# Editing an antibody against a Linum RNase H domain protein

The target is an RNase H type-1 domain-containing protein from Linum, possibly just one domain of it. The site, bound here by an antibody Fv, spans helices, strands and their adjoining loops.

Target: MCVNTDGSVIQSQSSTSAGGVIRDDNGRFVKAFAVNLGGGSITRAELAGIEHGVKLAWAAGASKVLIQTDSTTAISLIESATQEHPHYRHIAEIRRWISRDWQVKLEHVYRETNYTADYLASLGHSLPIGLHVYELPSSTMAYWLYFDSIGVQTPRYINP

Starting antibody: VH: EVQLVESGAEVKKPGSSVKVSCKASGGIFSLYHWSWVRQAPGQGLEWMGRINIIVGDIRYAQKFQGRVTITADESTSTAYMELSSLRSEDTAVYYCARMFLFSNYRSTHYWGQGTTVTVSS VL: QSALTQPASVSGSLGQSVTISCTGTSSDIGGYDDVSWYQQHPGKAPNLMIYDNKPEPGVSNRFSGSKSGNTASLTISGLQAEDEADYYCSSYTANSIWVFGGGTKLTVL

Folding the sequences together gives this model.
């Protein structure tokens, strides 16, 4: 399975959210989520996206999962943060889920291949506090799923 | 800098035990699965077992079940492998190796320098 | 015992290409993407060359990996004398069990 996640902050509203989408090995939709976190930092949002994505992939019965995020900070924290970090308890929880009896890969992707997750993270600001799981894509979500499936033609050839 | 430094060479008599250590530097010790792999002279690589520190899970290859004990000490960043009831066939180079929780290019496959264990009467 | 099957030996002439096969089961290779290839010279520890069909940083692009079904392959192009070594495939399973092939001795003629 493949999981794309993103975090979002609207600073003027003190609003923090995360979102993500899970696809099977054929690229077909499995589940999506959005979570309204209330207040917090972008780091909290990015970690929450990864956490919920991992948990939902496990619940969906994945034996191996690829987690994709545009947050190099979240990747670096999960790979190297020590117990002195303010988010350590959250990072340690994520590490425990990853260490279960399955194969987990965590990789960076550019925003131009992460539109669905970005949309879901943005949607989270408008939802009641907590996790919202979607078993079927909305029409707006399907639009972004299509963009991610074709890799958006323009950014690909100028990719740094 | 990542280093895996194993304990020195040992000569053992049949029926005795050996305990090999592997001291790690670089990275967070608990974020790796720590494996032991041996190689008898002129033979291939043979996985013996591994420890998953975060969830506290230890697994052994069937061939070594009952004779091998793998442990780790987070406070010293050291993994251990003990092989009991030694036979001449246990003469080999013993390697420690680590694999990161995530697939990370190159850093998931560091090896110790190897510990030669010779079993002779 | 080895869960992955490799030929015992292969040979090739300088400048040519050779391919070393590694066959397992769906639980060893077919279901997993992270097949690795190690090169070992006499008296040395194994050296990781290929991970997930891609050469490691600093490894010549003469080394390439591929996987089809339950078979992984290592291809070495433009053979050089220093390529003469033992080559091992490996897979790290979902149960965190590390399996190796029996090894292949490459002779450069």
């Amino acid at each position: 399975m493949c999981v794309n996640t993103d975090g979002s902050v609207i600073q003027s509203q003190s609003s923090t959210s995360a979102g993500g989408v899970i696809r099977d090995d054929n690229g077909r939709f499995v589940k999506a989520f959005a979570v309204n976190l209330g207040g917090g930092s972008i780091t909290r949002a990015e970690l929450a996206g990864i956490e919920h994505g991992v948990k939902l992939a496990w619940a969906a019965g994945a034996s191996k999962v690829l987690i994709q995020t545009d947050s190099t900070t979240a990747i670096s924290l999960i790979e190297s943060a020590t117990q002195e970090h303010p988010h350590y308890r959250h990072i340690a929880e994520i590490r425990r889920w990853i260490s279960r009896d399955w194969q987990v890969k965590l990789e960076h992707v550019y925003r131009e291949t992460n539109y669905t997750a970005d949309y879901l993270a943005s949607l989270g600001h408008s939802l009641p506090i907590g996790l919202h799981v979607y078993e079927l894509p909305s029409s707006t979500m399907a639009y972004w799923l299509y963009f991610d499936s074709i890799g958006v033609q323009t950014p690909r050839y100028i990719n740094p | 800098e990542v280093q895996l430094v194993e304990s020195g060479a040992e000569v053992k008599k049949p029926g005795s035990s050996v305990k090999v250590s592997c001291k790690a530097s670089g990275g967070i010790f608990s974020l790796y699965h720590w494996s032991w792999v041996r190689q008898a002279p002129g033979q291939g690589l043979e996985w013996m077992g591994r420890i998953n520190i975060i969830v506290g899970d230890i697994r052994y290859a069937q061939k070594f079940q009952g004779r091998v004990t793998i442990t780790a000490d987070e406070s010293t960043s050291t993994a251990y492998m003990e092989l009991s009831s030694l036979r001449s066939e246990d003469t080999a180079v013993y390697y420690c190796a680590r694999m990161f929780l995530f697939s990370n290019y190159r850093s998931t496959h560091y090896w110790g320098q190897g510990t030669t264990v010779t079993v002779s009467s | 015992q080895s869960a992955l099957t490799q030929p015992a030996s292969v040979s090739g002439s300088l400048g040519q290409s050779v391919t070393i096969s590694c066959t397992g089961t769906s639980s060893d290779i077919g279901g997993y993407d992270d097949v690795s290839w190690y090169q070992q010279h006499p008296g040395k520890a194994p050296n990781l060359m290929i991970y997930d069909n891609k050469p490691e940083p600093g490894v010549s692009n003469r080394f390439s990996g591929s996987k089809s079904g339950n078979t992984a392959s290592l291809t070495i192009s433009g053979l050089q004398a220093e390529d003469e070594a033992d080559y091992y495939c490996s897979s790290y399973t979902a149960n965190s069990i590390w399996v190796f092939g029996g090894g292949t001795k490459l002779t450069v003629l």

All structures and binding effects here come from computation, not experiment. Numbering is sequential along each chain. Each candidate is built on and compared with the template, the best design so far.

## Candidate 1

Problem: Heavy-chain Phe100 and Ser103 in CDR-H3 rest against target Glu79 and Lys105 respectively, while light-chain Ser96 grazes target Asp101. What happens to binding with heavy-chain F100V and S103E plus light-chain S96Y?

Solution: Predicted binding falls sharply. No reliable pose emerges, and no single edit can be blamed.

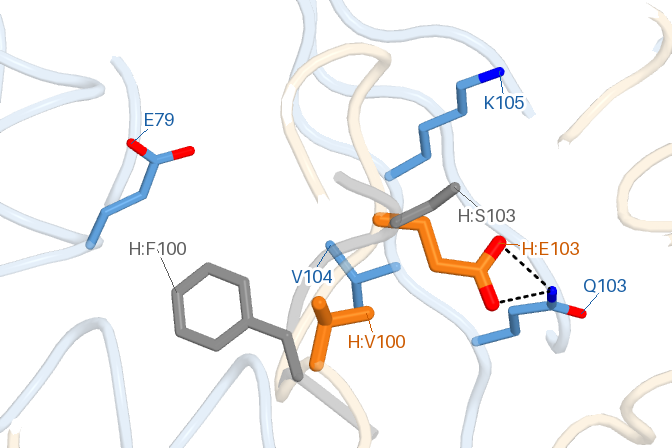
Heavy-chain S103E and F100V near target Glu79, Gln103, Val104 and Lys105, with old side chains gray, new ones orange and target residues blue. Only one of the repeated predictions is pictured each time, with dashes for its possible hydrogen bonds; the discussion ignores those that don't recur across predictions.

## Candidate 2

Problem: Heavy-chain Val55 in CDR-H2 touches target Ser99. Does V55L enhance binding?

Solution: Yes, predicted binding improves, and this becomes the template. Leucine also touches target Arg100, probably through its longer reach, and heavy-chain Arg50 gains a salt bridge to target Asp101.

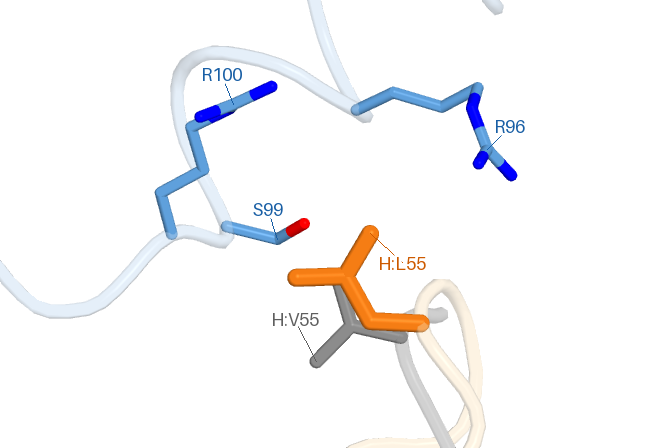
Heavy-chain V55L near target Arg96, Ser99 and Arg100.

## Candidate 3

Problem: Heavy-chain Phe102 in CDR-H3 lies against target Ile78, Glu79 and Ile98. Heavy-chain Thr108 and light-chain Gly31 make no lasting contact. Would heavy-chain F102M and T108K plus light-chain G31D be a step backward?

Solution: No, a predicted step forward, and all three are kept. Heavy-chain Met102 adds target Leu106, light-chain Asp31 brushes target Lys64, and heavy-chain Tyr105 now hydrogen-bonds to target Glu79. Flexible methionine may fit this hydrophobic patch better, but its contribution is not isolated.

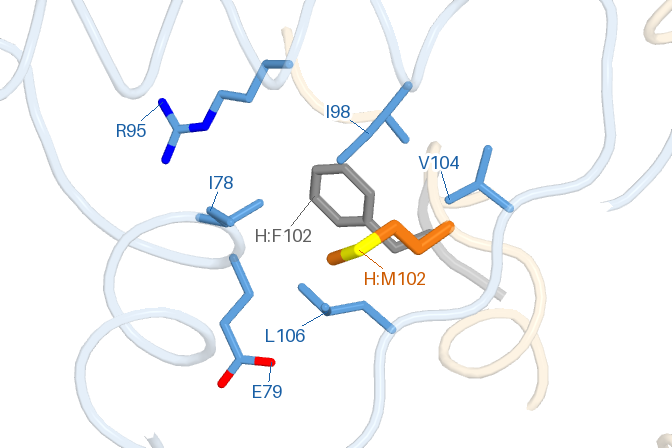
Heavy-chain F102M near target Ile78, Glu79, Ile98 and Leu106.

## Candidate 4

Problem: Light-chain Ala94 in CDR-L3 shares a backbone hydrogen bond with target Trp102. What happens to binding with A94G?

Solution: It is predicted to rise, and the edit joins the template. That bond persists, while target Gln103 gains a hydrogen bond with heavy-chain Ser103 and loses one with light-chain Tyr92. Removing the methyl group may let the loop settle more comfortably.

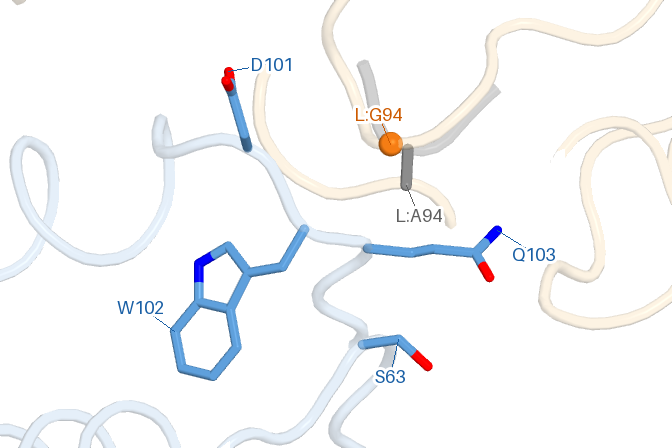
Light-chain A94G near target Ser63, Trp102 and Gln103.

## Candidate 5

Problem: Light-chain Asp33 in CDR-L1 forms salt bridges with target Lys64 and Lys105. Heavy-chain Arg50 and light-chain Ser96 skim target Asp101. Does heavy-chain R50K with light-chain D33T and S96H enhance binding?

Solution: No, computed binding is greatly reduced. Light-chain His96 hydrogen-bonds to target Trp102's backbone, but the other two edited residues lose steady contact. The missing salt bridges are a plausible, unproven cause.

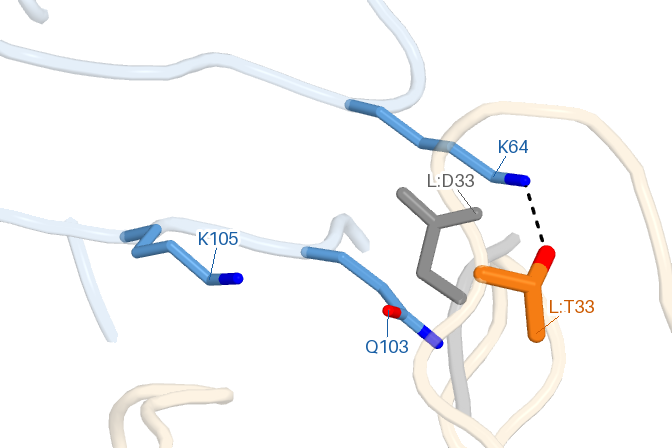
Light-chain D33T near target Lys64, Gln103 and Lys105.

## Candidate 6

Problem: Heavy-chain Asn52 in CDR-H2 hydrogen-bonds to the backbone and side chain of target Ser99. Would N52L be a step backward?

Solution: Yes, predicted binding worsens greatly, with no dependable pose. Leucine is similar in size, so its inability to make those bonds probably matters.

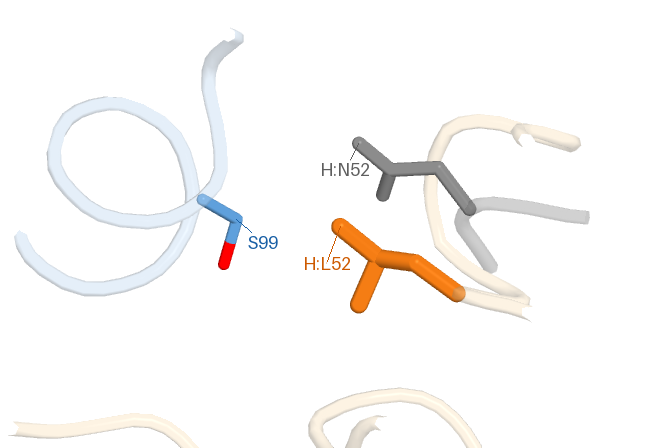
Heavy-chain N52L near target Ser99.

## Candidate 7

Problem: Heavy-chain Ile54 in CDR-H2 sits against target Arg95, Arg96 and Ser99. What happens to binding with I54L?

Solution: It is expected to stay put, so the template stands. Leucine keeps target Arg95 and Ser99 but loses Arg96, suggesting that this helix surface tolerates either shape.

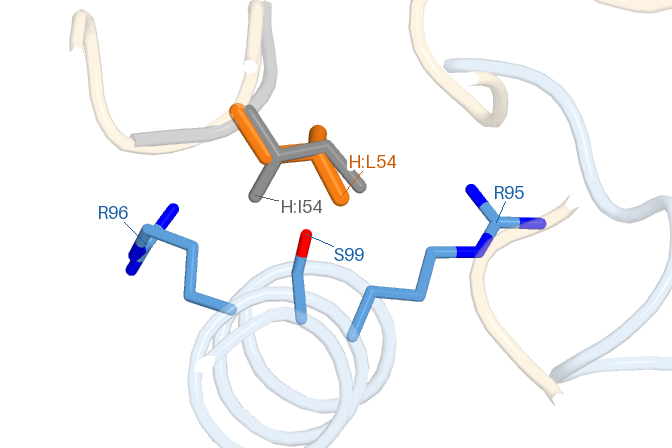
Heavy-chain I54L near target Arg95, Arg96 and Ser99.

## Candidate 8

Problem: Heavy-chain Arg59 pairs with target Asp101, heavy-chain Ser103 hydrogen-bonds to target Gln103 and Val104, and light-chain Tyr32 touches target Ser63 and Gln103. Do heavy-chain R59G and S103G plus light-chain Y32D enhance binding?

Solution: No, predicted binding drops steeply, and the antibody cannot be placed reliably. Replacing three contacting side chains together probably removes too much support.

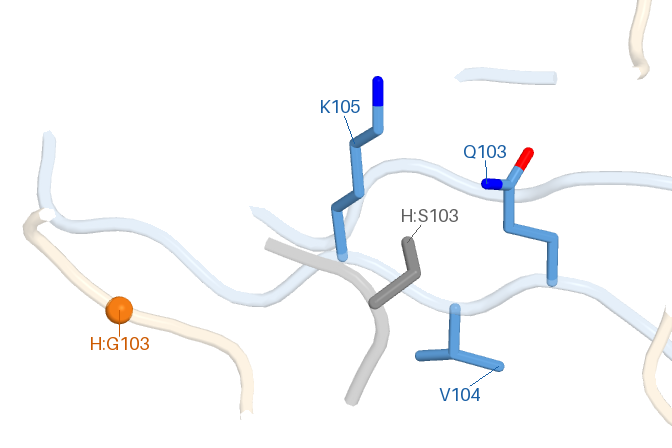
Heavy-chain S103G, overlaid on the template's pose, near target Gln103, Val104 and Lys105.

## Candidate 9

Problem: Heavy-chain Arg59 in CDR-H2 forms a salt bridge with target Asp101. Would R59Y be a step backward?

Solution: No, the prediction is more like standing still, and the template keeps arginine. Tyrosine leans on the same aspartate and hydrogen-bonds to it, apparently compensating for the lost charge pair.

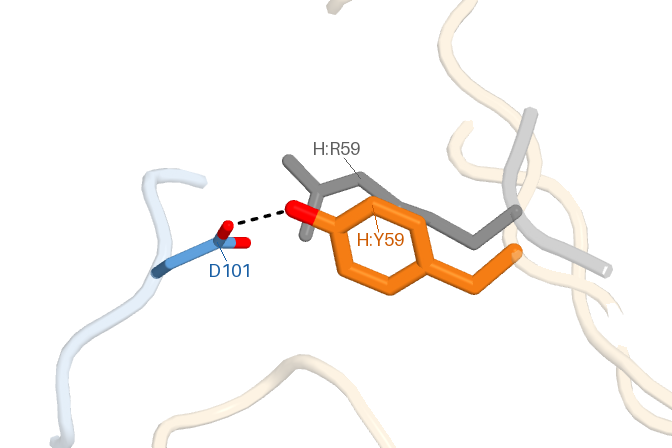
Heavy-chain R59Y near target Asp101.

## Candidate 10

Problem: Light-chain Gly94 bonds backbone to backbone with target Trp102. What happens to binding with G94R?

Solution: Modelled binding goes down. Arginine reaches target Ser63, but the backbone bond disappears, as does heavy-chain Ser103's contact with target Gln103. Since glycine also outranks alanine, space here seems limited.

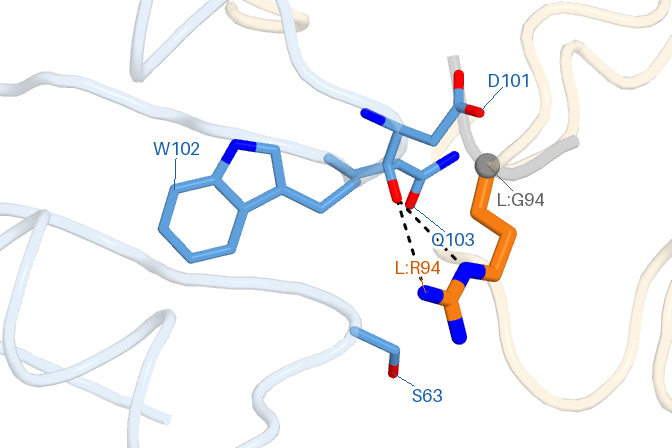
Light-chain G94R near target Ser63, Trp102 and Gln103.

## Candidate 11

Problem: Heavy-chain Leu55 touches target Arg96, Ser99 and Arg100. Heavy-chain Asn104 hydrogen-bonds to the target backbone at Leu106, and light-chain Asn95 does so at target Ser99 and Arg100. Do heavy-chain L55E and N104T plus light-chain N95S enhance binding?

Solution: No, predicted binding is far weaker, with no trustworthy pose. Glutamate might seem suited to nearby arginines, but losing leucine's packing and both amides may outweigh any attraction.

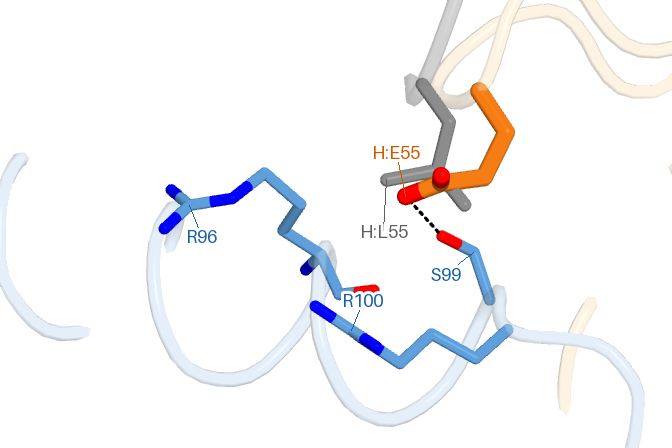
Heavy-chain L55E near target Arg96, Ser99 and Arg100.

## Candidate 12

Problem: Heavy-chain Phe100 rests against target Glu79. Would F100K be a step backward?

Solution: Yes, computed binding worsens severely. Lysine finds no steady partner, even the glutamate, and hydrogen bonds to target Arg96 and Ser99 vanish elsewhere. The ring's bulk may help position the surrounding loops.

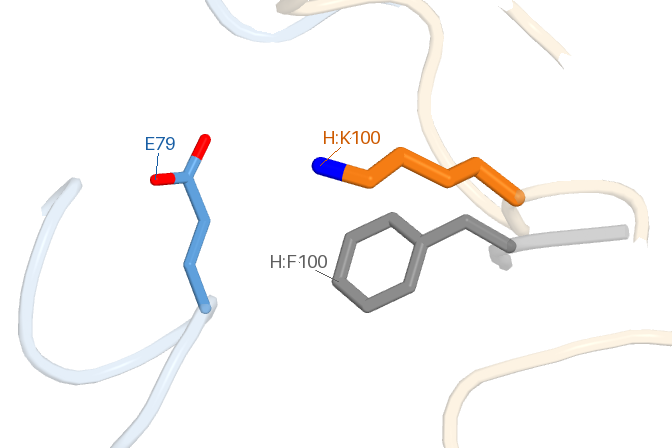
Heavy-chain F100K near target Glu79.

## Candidate 13

Problem: Heavy-chain Asn52 holds target Ser99 through hydrogen bonds. What happens to binding with N52F?

Solution: Predicted binding plunges, leaving no credible pose. Like leucine, phenylalanine lacks the amide this position seems to need, and it may also crowd the site.

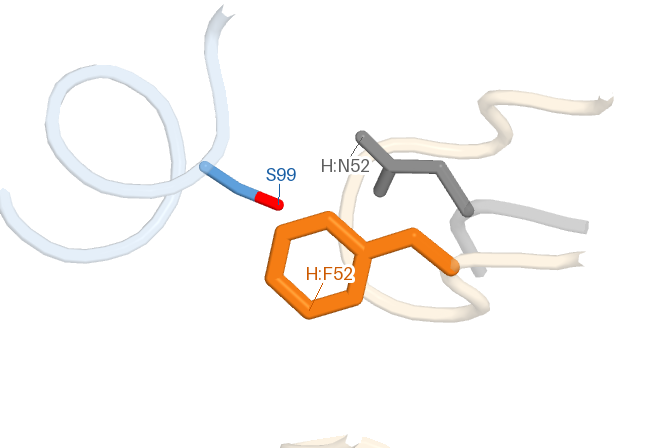
Heavy-chain N52F, overlaid on the template's pose, near target Ser99.

## Candidate 14

Problem: Heavy-chain Met102 nestles among target Ile78, Glu79, Ile98 and Leu106. Does M102I enhance binding?

Solution: No, modelled binding is much reduced. Isoleucine touches the same residues, so its own contacts do not explain the drop. Its branching may shift the antibody, since heavy-chain His33 and Asn52 lose hydrogen bonds to target Ser99.

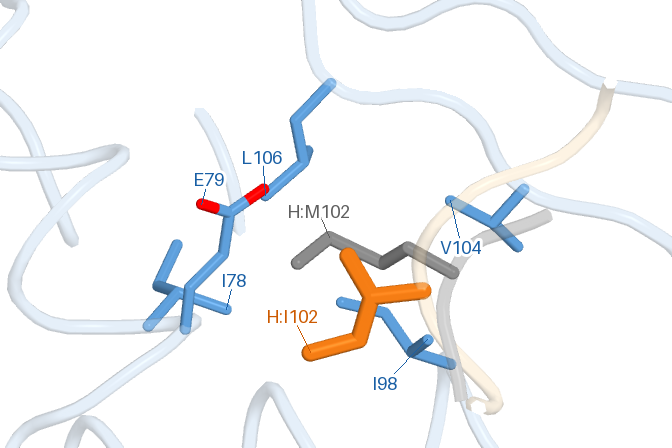
Heavy-chain M102I near target Ile78, Glu79, Ile98 and Leu106.

## Candidate 15

Problem: Heavy-chain Tyr105 in CDR-H3 presses against target Glu79 and hydrogen-bonds to it. Would Y105G be a step backward?

Solution: Yes, predicted binding is far worse. Glycine makes no stable contact. Heavy-chain Asn104 bonds to target Glu79 instead, and light-chain Asp34 pairs with target Lys64, but these apparently cannot replace tyrosine's ring and hydroxyl.

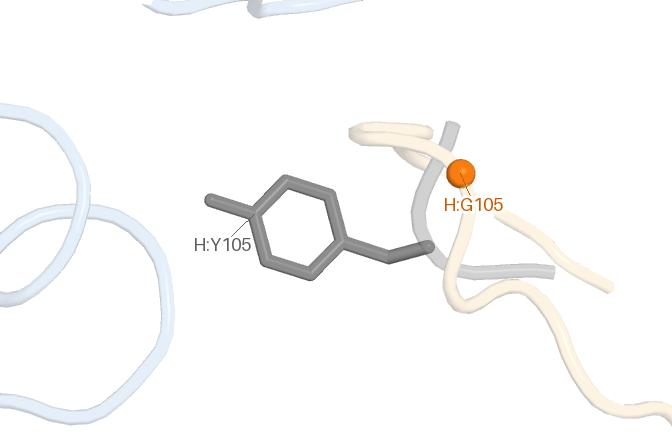
Heavy-chain Y105G, with the template overlaid on the new pose and no target residue close enough to draw.

## What this target wants

Candidate 4 is the best design, predicted to bind far better than the start and with a confidently modelled interface. It carries heavy-chain V55L, F102M and T108K, and light-chain G31D and A94G.

Final antibody: VH: EVQLVESGAEVKKPGSSVKVSCKASGGIFSLYHWSWVRQAPGQGLEWMGRINIILGDIRYAQKFQGRVTITADESTSTAYMELSSLRSEDTAVYYCARMFLMSNYRSKHYWGQGTTVTVSS VL: QSALTQPASVSGSLGQSVTISCTGTSSDIGDYDDVSWYQQHPGKAPNLMIYDNKPEPGVSNRFSGSKSGNTASLTISGLQAEDEADYYCSSYTGNSIWVFGGGTKLTVL

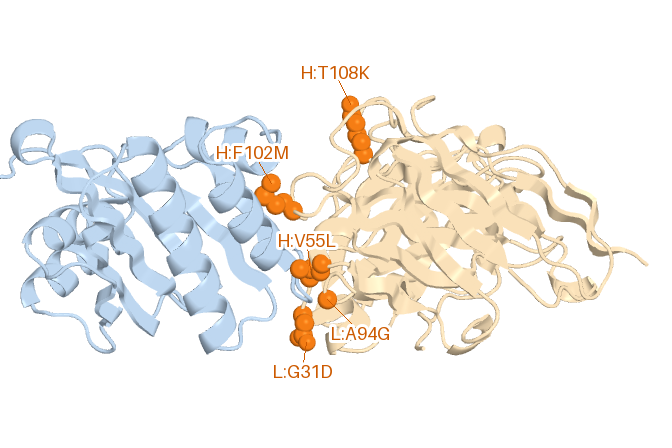
The final complex, with the target pale blue, the antibody pale orange and side chains that differ from the start as orange spheres.

In heavy-chain CDR-H3, the predictions favor aromatic Phe100 and Tyr105 against target Glu79, and flexible, unbranched Met102 on the target's hydrophobic patch. Polar heavy-chain Ser103 and Asn104 bond along the target strand, and acidic light-chain Asp33 meets target Lys64 and Lys105, although none of these three is tested alone.

In heavy-chain CDR-H2, they favor Asn52's amide facing target Ser99 and leucine over valine at 55, while accepting isoleucine or leucine at 54 and arginine or tyrosine at 59. Light-chain position 94 does best as glycine.

They disfavor bulk at light-chain 94 and, in the heavy chain, hydrophobic replacements at 52, lysine at 100, isoleucine at 102 and loss of the side chain at 105.